User: The target is a surface-adhesin protein E-like domain-containing protein from Nostoc, possibly just one domain of it.

Target sequence: MIKKLIALSILPSTVCLPVNAQIASQWIPVAKGVQGEIFSIDKNSIQPSGSAYGFWVHIDHTQGNISATRMYMAADCGTDAIQYAWIIEANQSGQVTKNEQLNMPAMQAQSGTVNSQLVNAVCTGFSTDPQLAALTRRAQTNAEAITKAMQSAANMYK

Starting minibinder, 65 residues: MSRKELFEEFLEKLKKIMPPEEAEELFRFIKKQGKKIDTNEELKELIDLYKKILEYFGFDEDDEE

The two are predicted to dock like this:
């Protein structure tokens, strides 16, 4: 019913990535994936876009050659839909190995999923949980490496 | 692998991780994007990327094992 896939774009077809070198990121861990991934939202990147909000998510991976993923996402608080608009991947050395726009449709944030936790955090507010404080330190460590990689990627796309 | 086989494989995987109606809606959207892609290598990269993203957010393949 309300949880059906929504094939509407939440963001304009031309996505302007927020580039804000003078505002420090504030990574808040909000969810843990089924394989132990830690999902954090940059609270300072949240910006309105029509009836939705755009924001950066950082993903700490537990295994593999990818150290971190960053995604620009949008959440529609009226429909509980989420869209993935941009992806950046970095290897263990902090070098960007992927930096691409995504054209996936908006999808319903199913209850009990990471998507639902992201929508809830952006739309209703962040909770403070002592267990999440330890996760925040991990996200901030990887965010430094990723931020440097994002600047390098931006120079490639000028 | 042929372009048709890549799309058919992708649709079959979507049906295993989400209800059929949602799988067909997502597949239709991605097939439209795939029409703009010239090589099978690029198409496979797109499909693999979307599968990876869906796995990050809890859309895992159902293995039945």
């Amino acid at each position: 019913m309300i949880k059906k896939l929504i094939a509407l774009s939440i963001l304009p077809s031309t996505v302007c990535l927020p580039v804000n070198a003078q505002i420090a990121s504030q990574w808040i861990p909000v969810a843990k994936g089924v394989q132990g991934e830690i999902f954090s939202i940059d609270k300072n990147s949240i910006q309105p876009s029509g009836s939705a909000y755009g924001f950066w998510v950082h993903i700490d991976h537990t295994q593999g050659n990818i150290s971190a993923t960053r995604m620009y996402m949008a959440a529609d608080c009226g429909t509980d839909a989420i869209q993935y608009a941009w992806i950046i991947e970095a290897n263990q050395s902090g070098q960007v190995t992927k930096n691409e726009q995504l054209n996936m449709p908006a999808m319903q944030a199913q209850s009990g999923t990471v998507n639902s936790q992201l929508v809830n955090a952006v739309c209703t507010g962040f909770s403070t949980d002592p267990q999440l404080a330890a996760l925040t330190r991990r996200a901030q460590t990887n965010a430094e490496a990723i931020t440097k990689a994002m600047q390098s990627a931006a120079n490639m796309y000028k | 692998m042929s372009r048709k086989e890549l799309f058919e494989e992708f649709l079959e995987k979507l049906k295993k991780i989400m209800p059929p109606e949602e799988a067909e809606e997502l597949f239709r959207f991605i097939k439209k994007q795939g029409k703009k892609i010239d090589t099978n290598e690029e198409l496979k990269e797109l499909i693999d990327l979307y599968k990876k993203i869906l796995e990050y957010f809890g859309f895992d393949e159902d293995d039945e094992e």

How does this design sit on the target?

Model: All structures and binding effects here are predicted, not measured. The binder uses its second and third helices. On helix 3, F57 sits among target F39, I59, M71, M73, Y84, N115 and L118, and I53 covers an adjoining hydrophobic patch. Binder Y56 rests against target I59 and H61, while binder K52 forms a salt bridge with target E89. Helix 2 lies along the target loop carrying N103, M104 and P105. Each variant is compared with the reference, meaning the best design so far.

User: What does L26→I/L49→R/K52→R do? Binder L26 touches target P105, L49 touches target K98 and L102, and K52 pairs with target E89.

Model: This variant is predicted to bind more weakly, and its placement is uncertain. Arginine at 49 may be unwelcome beside the target's positive K98 and nonpolar L102, but the substitutions cannot be judged separately.

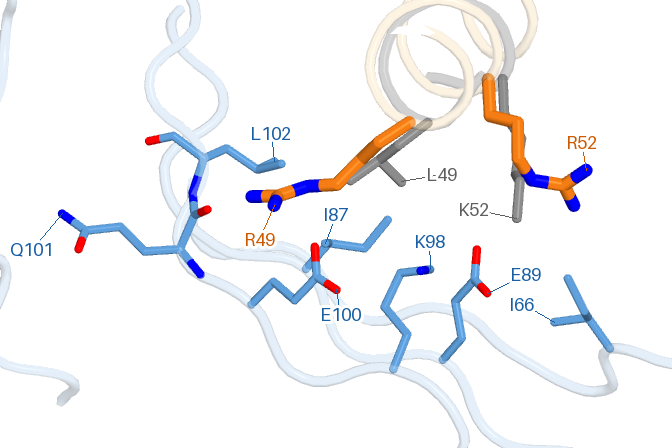
L49→R/K52→R overlaid on the earlier pose near target E89, K98 and L102, with old side chains gray, new ones orange and target residues blue. Only one of the repeated predictions is pictured each time, with dashes for its possible hydrogen bonds; some don't hold up in repeat predictions, and the text doesn't count them.

User: And F57→L, in the target pocket lined by F39, M71, M73 and Y84?

Model: It is expected to reduce affinity sharply, and no reliable binding position emerges. Leucine is hydrophobic too, but its shorter, branched side chain probably cannot fill the pocket as the ring does.

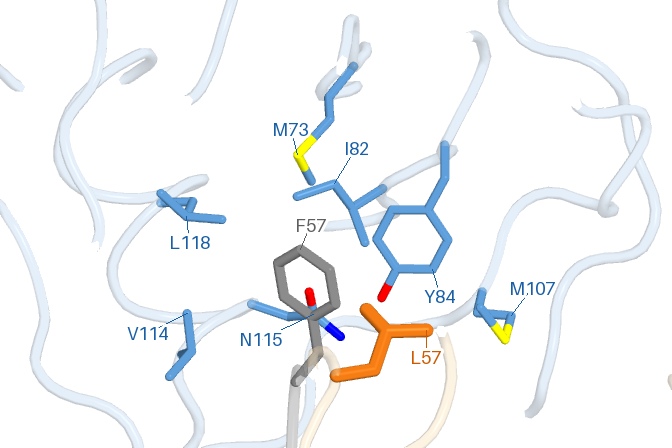
F57→L overlaid on the earlier pose near target M73, Y84 and L118.

User: What about E25→R/F59→V? Binder E25 on helix 2 grazes target L5, and F59, in the loop after helix 3, grazes target Y84, Q110 and N115.

Model: The pair comes out ahead in the prediction and becomes the reference. R25 lies against target I6 and V59 against target T113. Binder E22 gains a hydrogen bond to the backbone of target Q108, while binder L49 loses target L102. Arginine's long stem and the compact valine may both settle better on the surface, though either could supply the gain.

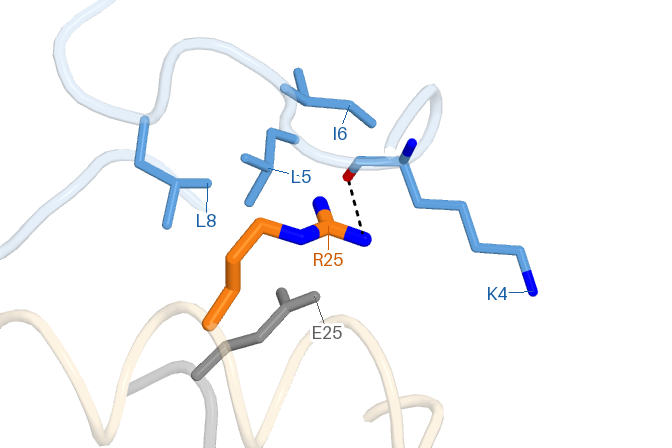
E25→R beside target K4, L5, I6 and L8.

User: How does E22→Y/R28→M fare? Both are on helix 2, where E22 bonds to target Q108 and R28 has no lasting target contact.

Model: It is expected to be a much weaker binder, with no dependable pose. Tyrosine may be unable to reproduce the glutamate's backbone hydrogen bond, although a role for R28→M cannot be excluded.

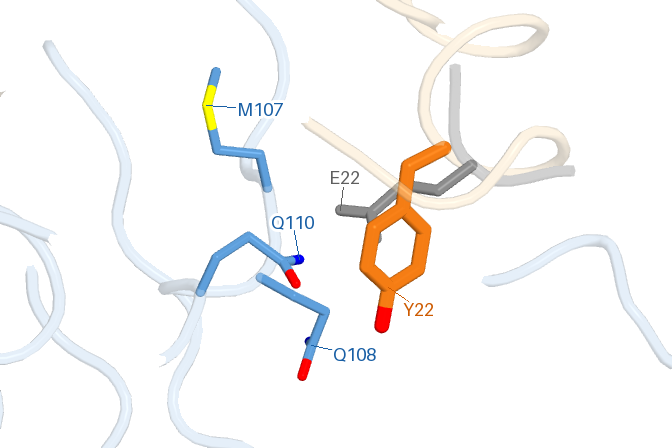
E22→Y overlaid on the earlier pose near target M107, Q108 and Q110.

User: And Q33→L/Y50→L? Binder Q33 hydrogen-bonds to the backbone of target N103, and Y50 leans on target M104.

Model: The predicted effect is strongly negative, and the binding position is unresolved. Leucine cannot make glutamine's side-chain hydrogen bond and offers less surface than tyrosine, so either substitution could loosen the hold on this target loop.

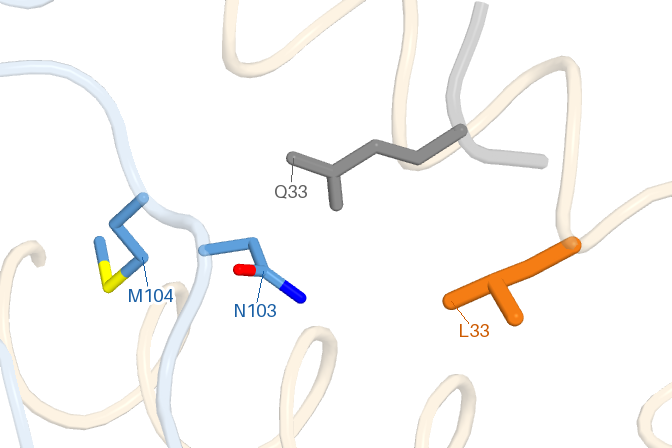
Q33→L overlaid on the earlier pose near target N103 and M104.

User: What happens with P19→N/F57→L? P19, in the loop before helix 2, brushes target Q110, and F57 occupies the pocket, now also touching target V114.

Model: It comes out far behind in the prediction, without a trustworthy pose. F57→L does similar harm alone, so this says little about P19→N except that it offers no rescue.

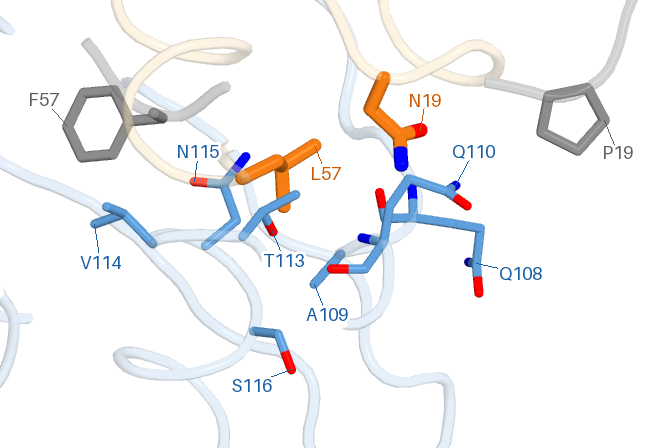
F57→L/P19→N overlaid on the earlier pose near target Q110, V114 and N115.

User: Consider M18→F/E21→F/E22→D. Binder M18, in that same loop, skims target Q110, E21 forms a salt bridge with target K4, and E22 bonds to target Q108.

Model: This variant is predicted to bind far more weakly and has no clear placement. Phenylalanine at 21 gives up the charge pairing, and aspartate at 22 may be too short to reach the target backbone. Their shares, and that of M18→F, are unknown.

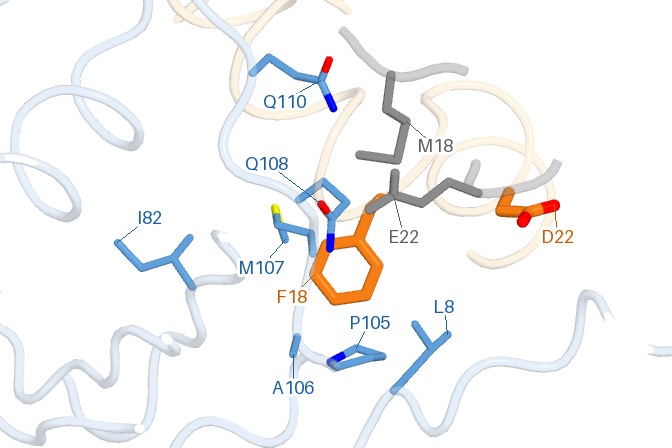
E22→D/M18→F overlaid on the earlier pose near target M107, Q108 and Q110.

User: What about R25→K/V59→Y, where the present side chains touch target I6 and T113 respectively?

Model: The predicted effect is negative. K25 lies on target L8 instead, and Y59 only brushes its surroundings, including target Y84 and N115. Binder F29 trades target L8 for M104, and binder Y56 gains a hydrogen bond to target E89. Position 59 may suit a small side chain better than a ring, but position 25 changes in both comparisons.

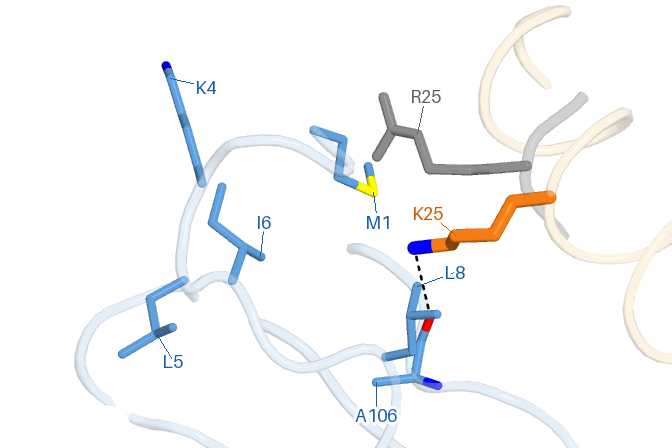
R25→K beside target L5, I6 and L8.

User: And I53→M alone? This helix 3 isoleucine touches target M71, Y84, I87, L102 and M104.

Model: It is expected to reduce affinity greatly, leaving the pose in doubt. Methionine is similarly greasy, so shape probably matters: compact, branched isoleucine may fit this patch better than a long, flexible chain.

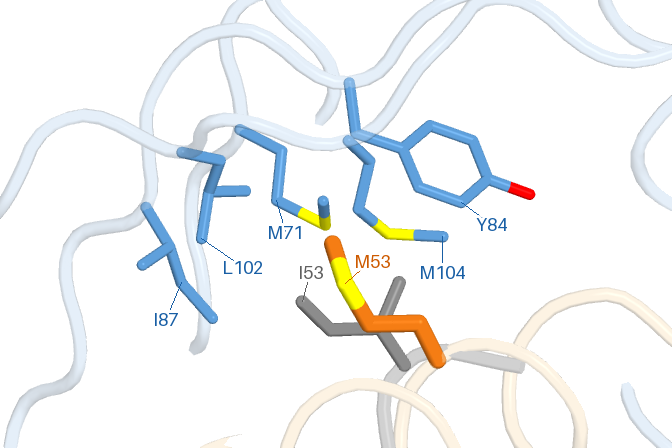
I53→M among target M71, Y84, I87, L102 and M104.

User: How about I17→M/I30→P? I17 on helix 1 has only glancing contact with target Q110, as does I30 on helix 2 with target P105.

Model: The pair is expected to be a far weaker binder and finds no convincing position. Such light contacts explain little. Proline lacks the backbone hydrogen a helix needs and may distort helix 2, although it is not tested alone.

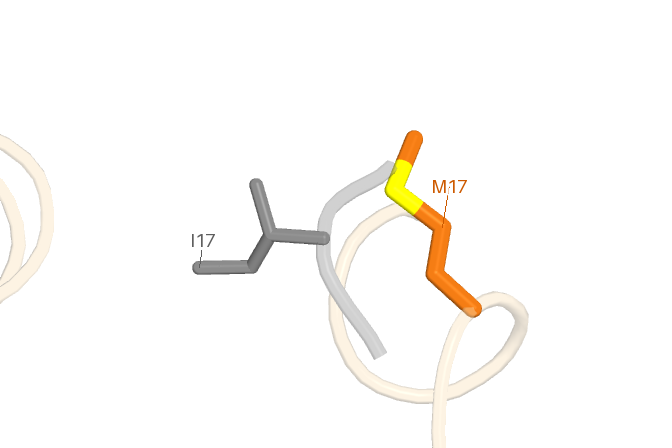
I17→M overlaid on the earlier pose, with no target residue close enough to draw.

User: What does P19→E/I53→V/F57→Y do? P19 grazes target Q110, I53 covers the patch around target I87, and F57 sits in the pocket.

Model: The predicted effect is heavily negative, with no reliable pose. Valine may underfill the patch, and tyrosine brings a hydroxyl into a largely nonpolar pocket. Neither explanation is isolated from the other or from P19→E.

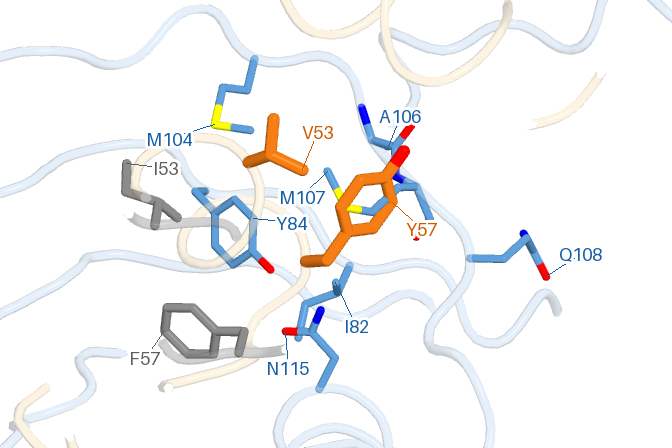
F57→Y/I53→V overlaid on the earlier pose near target Y84, M104 and N115.

User: And L49→I, on helix 3, where the leucine rests against target K98?

Model: It is predicted to bind much more weakly. I49 leaves target K98 and only skims E100 and L102, while binder Q33 stops packing against target N103. Branching nearer the backbone probably shortens the side chain's useful reach.

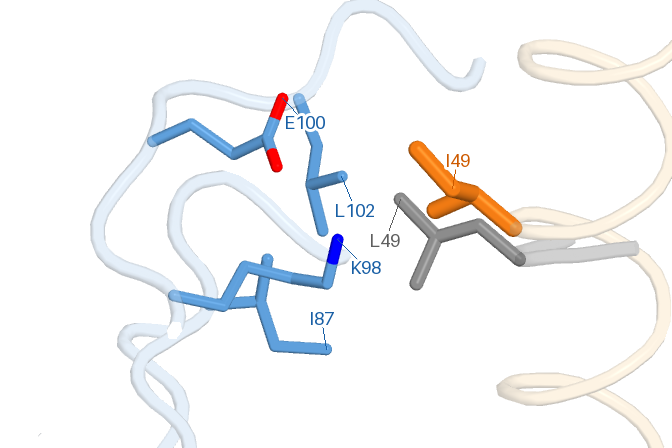
L49→I near target I87, K98, E100 and L102.

User: What about L54→A? That helix 3 leucine touches target M104 and M107.

Model: It comes out far behind in the prediction. A54 holds no steady contact, binder F57 loses target I59, and binder L26 shifts from target M107 to M104. New contacts from binder P19 and F29 do not compensate. Alanine likely leaves a gap beside the methionines.

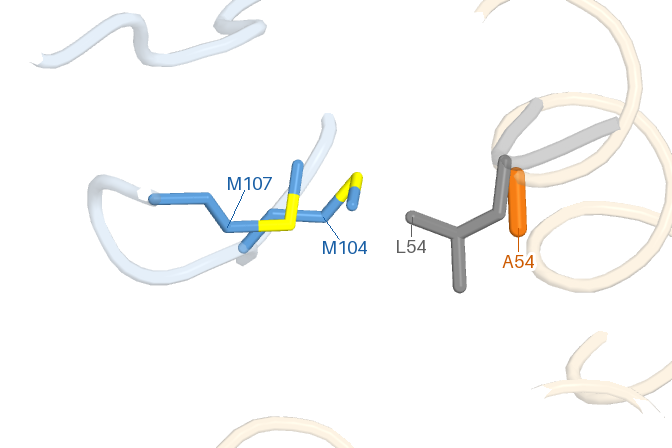
L54→A beside target M104 and M107.

User: And I30→T/Y56→K? Binder I30 brushes target P105, while Y56 lies against target F39, I59 and H61.

Model: This is expected to reduce affinity substantially, and the pose is uncertain. Lysine replaces a broad ring with a thin, charged chain on a mostly nonpolar surface. Threonine might also weaken the binder's own packing.

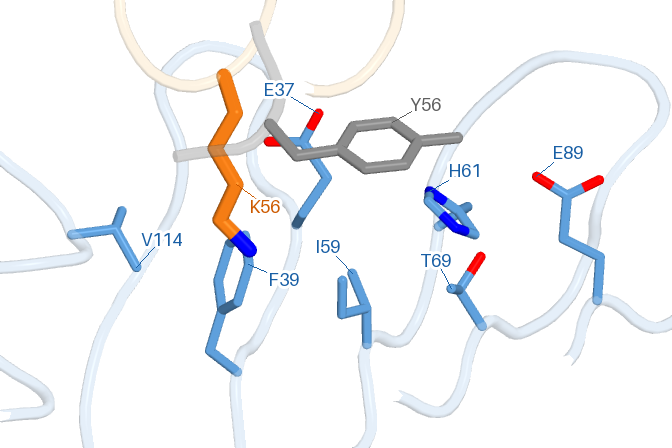
Y56→K overlaid on the earlier pose near target F39, I59 and H61.

User: How does I17→M/E22→K/Q33→M fare? I17 grazes target Q110, and E22 and Q33 bond to the target backbone at Q108 and N103.

Model: It is expected to be a much weaker binder, with no settled placement. Reversing the charge at 22 and making 33 nonpolar could break both hydrogen bonds, though I17→M may contribute too.

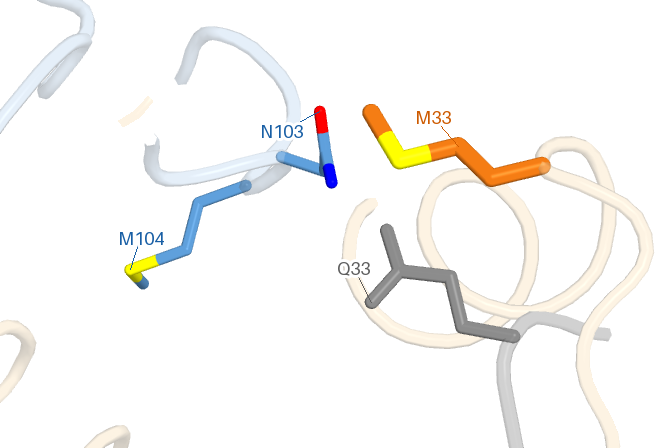
Q33→M overlaid on the earlier pose near target N103 and M104.

User: What about F29→H, on helix 2, where the ring touches target L8 and P105?

Model: It is expected to enhance affinity and becomes the reference. H29 touches the same target residues, so the contacts do not explain the gain. A smaller, more polar ring may suit a site beside the target loop's backbone.

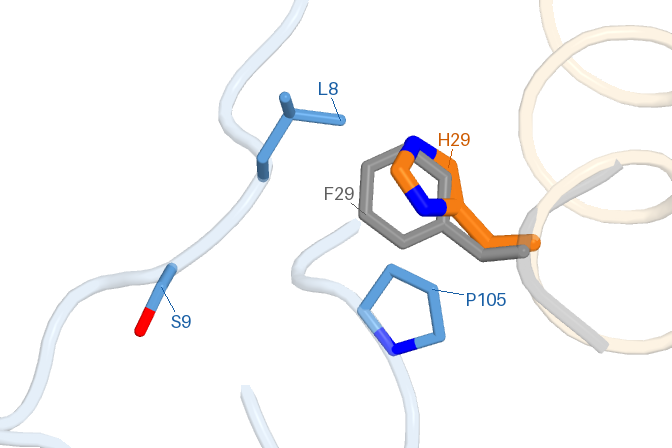
F29→H beside target L8, S9 and P105.

User: And I17→V/L49→F/D60→L? I17 brushes target Q110, L49 rests on target K98, and D60, in the loop after helix 3, has no steady target contact.

Model: This variant is predicted to bind more tightly and is carried forward as the reference. F49 spans target I87, K98 and L102, while V17 and L60 make no lasting contact. Binder R25 gains target L8 and P105, binder L26 moves from target P105 and M107 to M104, and binder H29 loses target L8. The ring's wider reach is a plausible cause, but no variant isolates it.

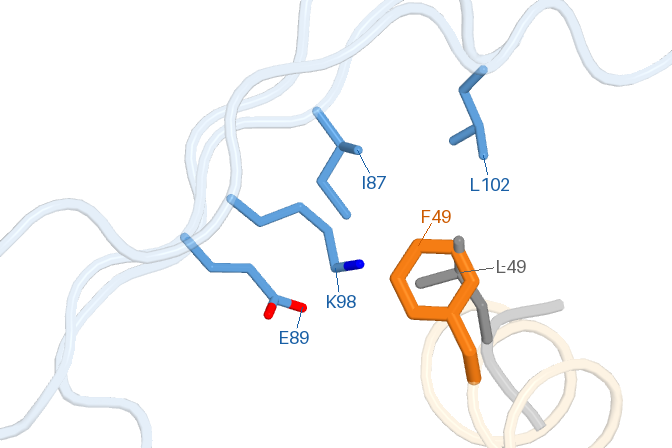
L49→F beside target I87, E89, K98 and L102.

User: What does K32→E/F57→M do? K32 on helix 2 has no steady target contact. F57 fills the pocket, and its backbone hydrogen-bonds to that of target V114.

Model: Predicted affinity is about unchanged, so the reference stays. E32 remains off the target. M57 keeps the backbone bond and touches target F39, M73 and Y84, covering less of the pocket. Binder V17 gains a backbone hydrogen bond to target Q110 and binder Y56 gains target F39, but binder K52 loses its salt bridge. Flexible methionine may reach where leucine cannot, although the background differs and K32→E could mask a cost.

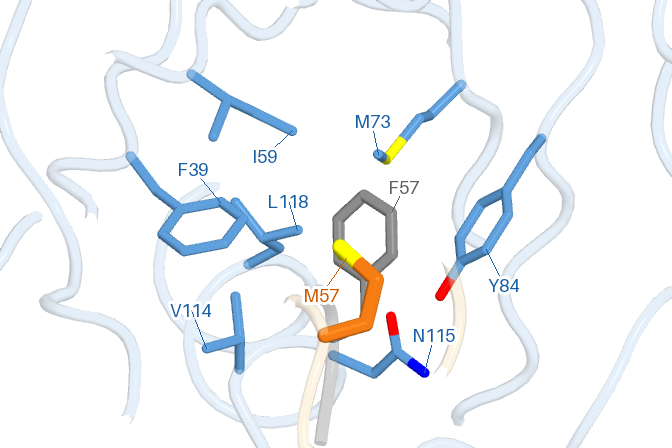
F57→M among target F39, I59, M73, Y84 and V114.

User: Which design is best overall?

Model: It is the one carrying I17→V/E25→R/F29→H/L49→F/F59→V/D60→L. It is predicted to bind far more tightly than the start, with a confidently modelled interface.

Final sequence: MSRKELFEEFLEKLKKVMPPEEAERLFRHIKKQGKKIDTNEELKELIDFYKKILEYFGVLEDDEE

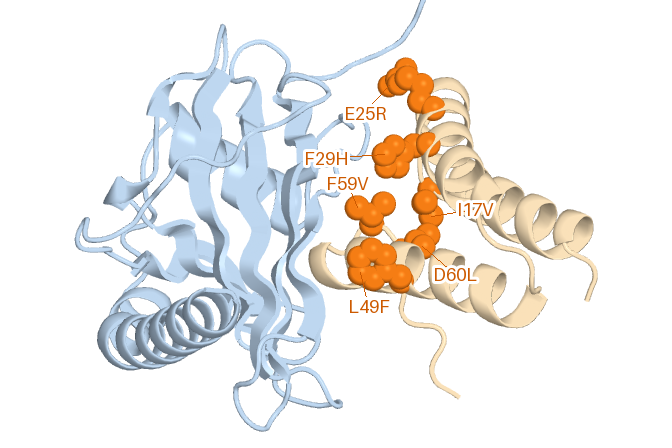
The final complex, with the target pale blue, the binder pale orange and side chains that differ from the start as orange spheres.

User: So what does this target want from a binder?

Model: The predictions favor a closely fitted hydrophobic face on helix 3. That means phenylalanine at 57 for the pocket around target F39, M73 and Y84, with methionine a possible alternative. It also means isoleucine at 53 against target Y84, I87 and L102, and leucine at 54 against target M107. Phenylalanine at 49 appears to suit target I87, K98 and L102. The best design keeps tyrosines at binder 50 and 56 and the salt bridge from binder K52 to target E89, though none is tested alone.

On helix 2, the predictions favor polar groups that can meet the target's backbone: in the final model, binder E22 bonds to target Q108 and binder H29 to target L102. Arginine at 25, lying across target I6, L8 and P105, and valine at 59 are favored as a pair.

The clearest substitutions to avoid are F57→L, I53→M, L49→I and L54→A, each predicted to be very costly alone despite staying nonpolar. Evidence from combined substitutions also argues against proline within helix 2, positive charge at 49 or 56, and replacing binder E22 or Q33.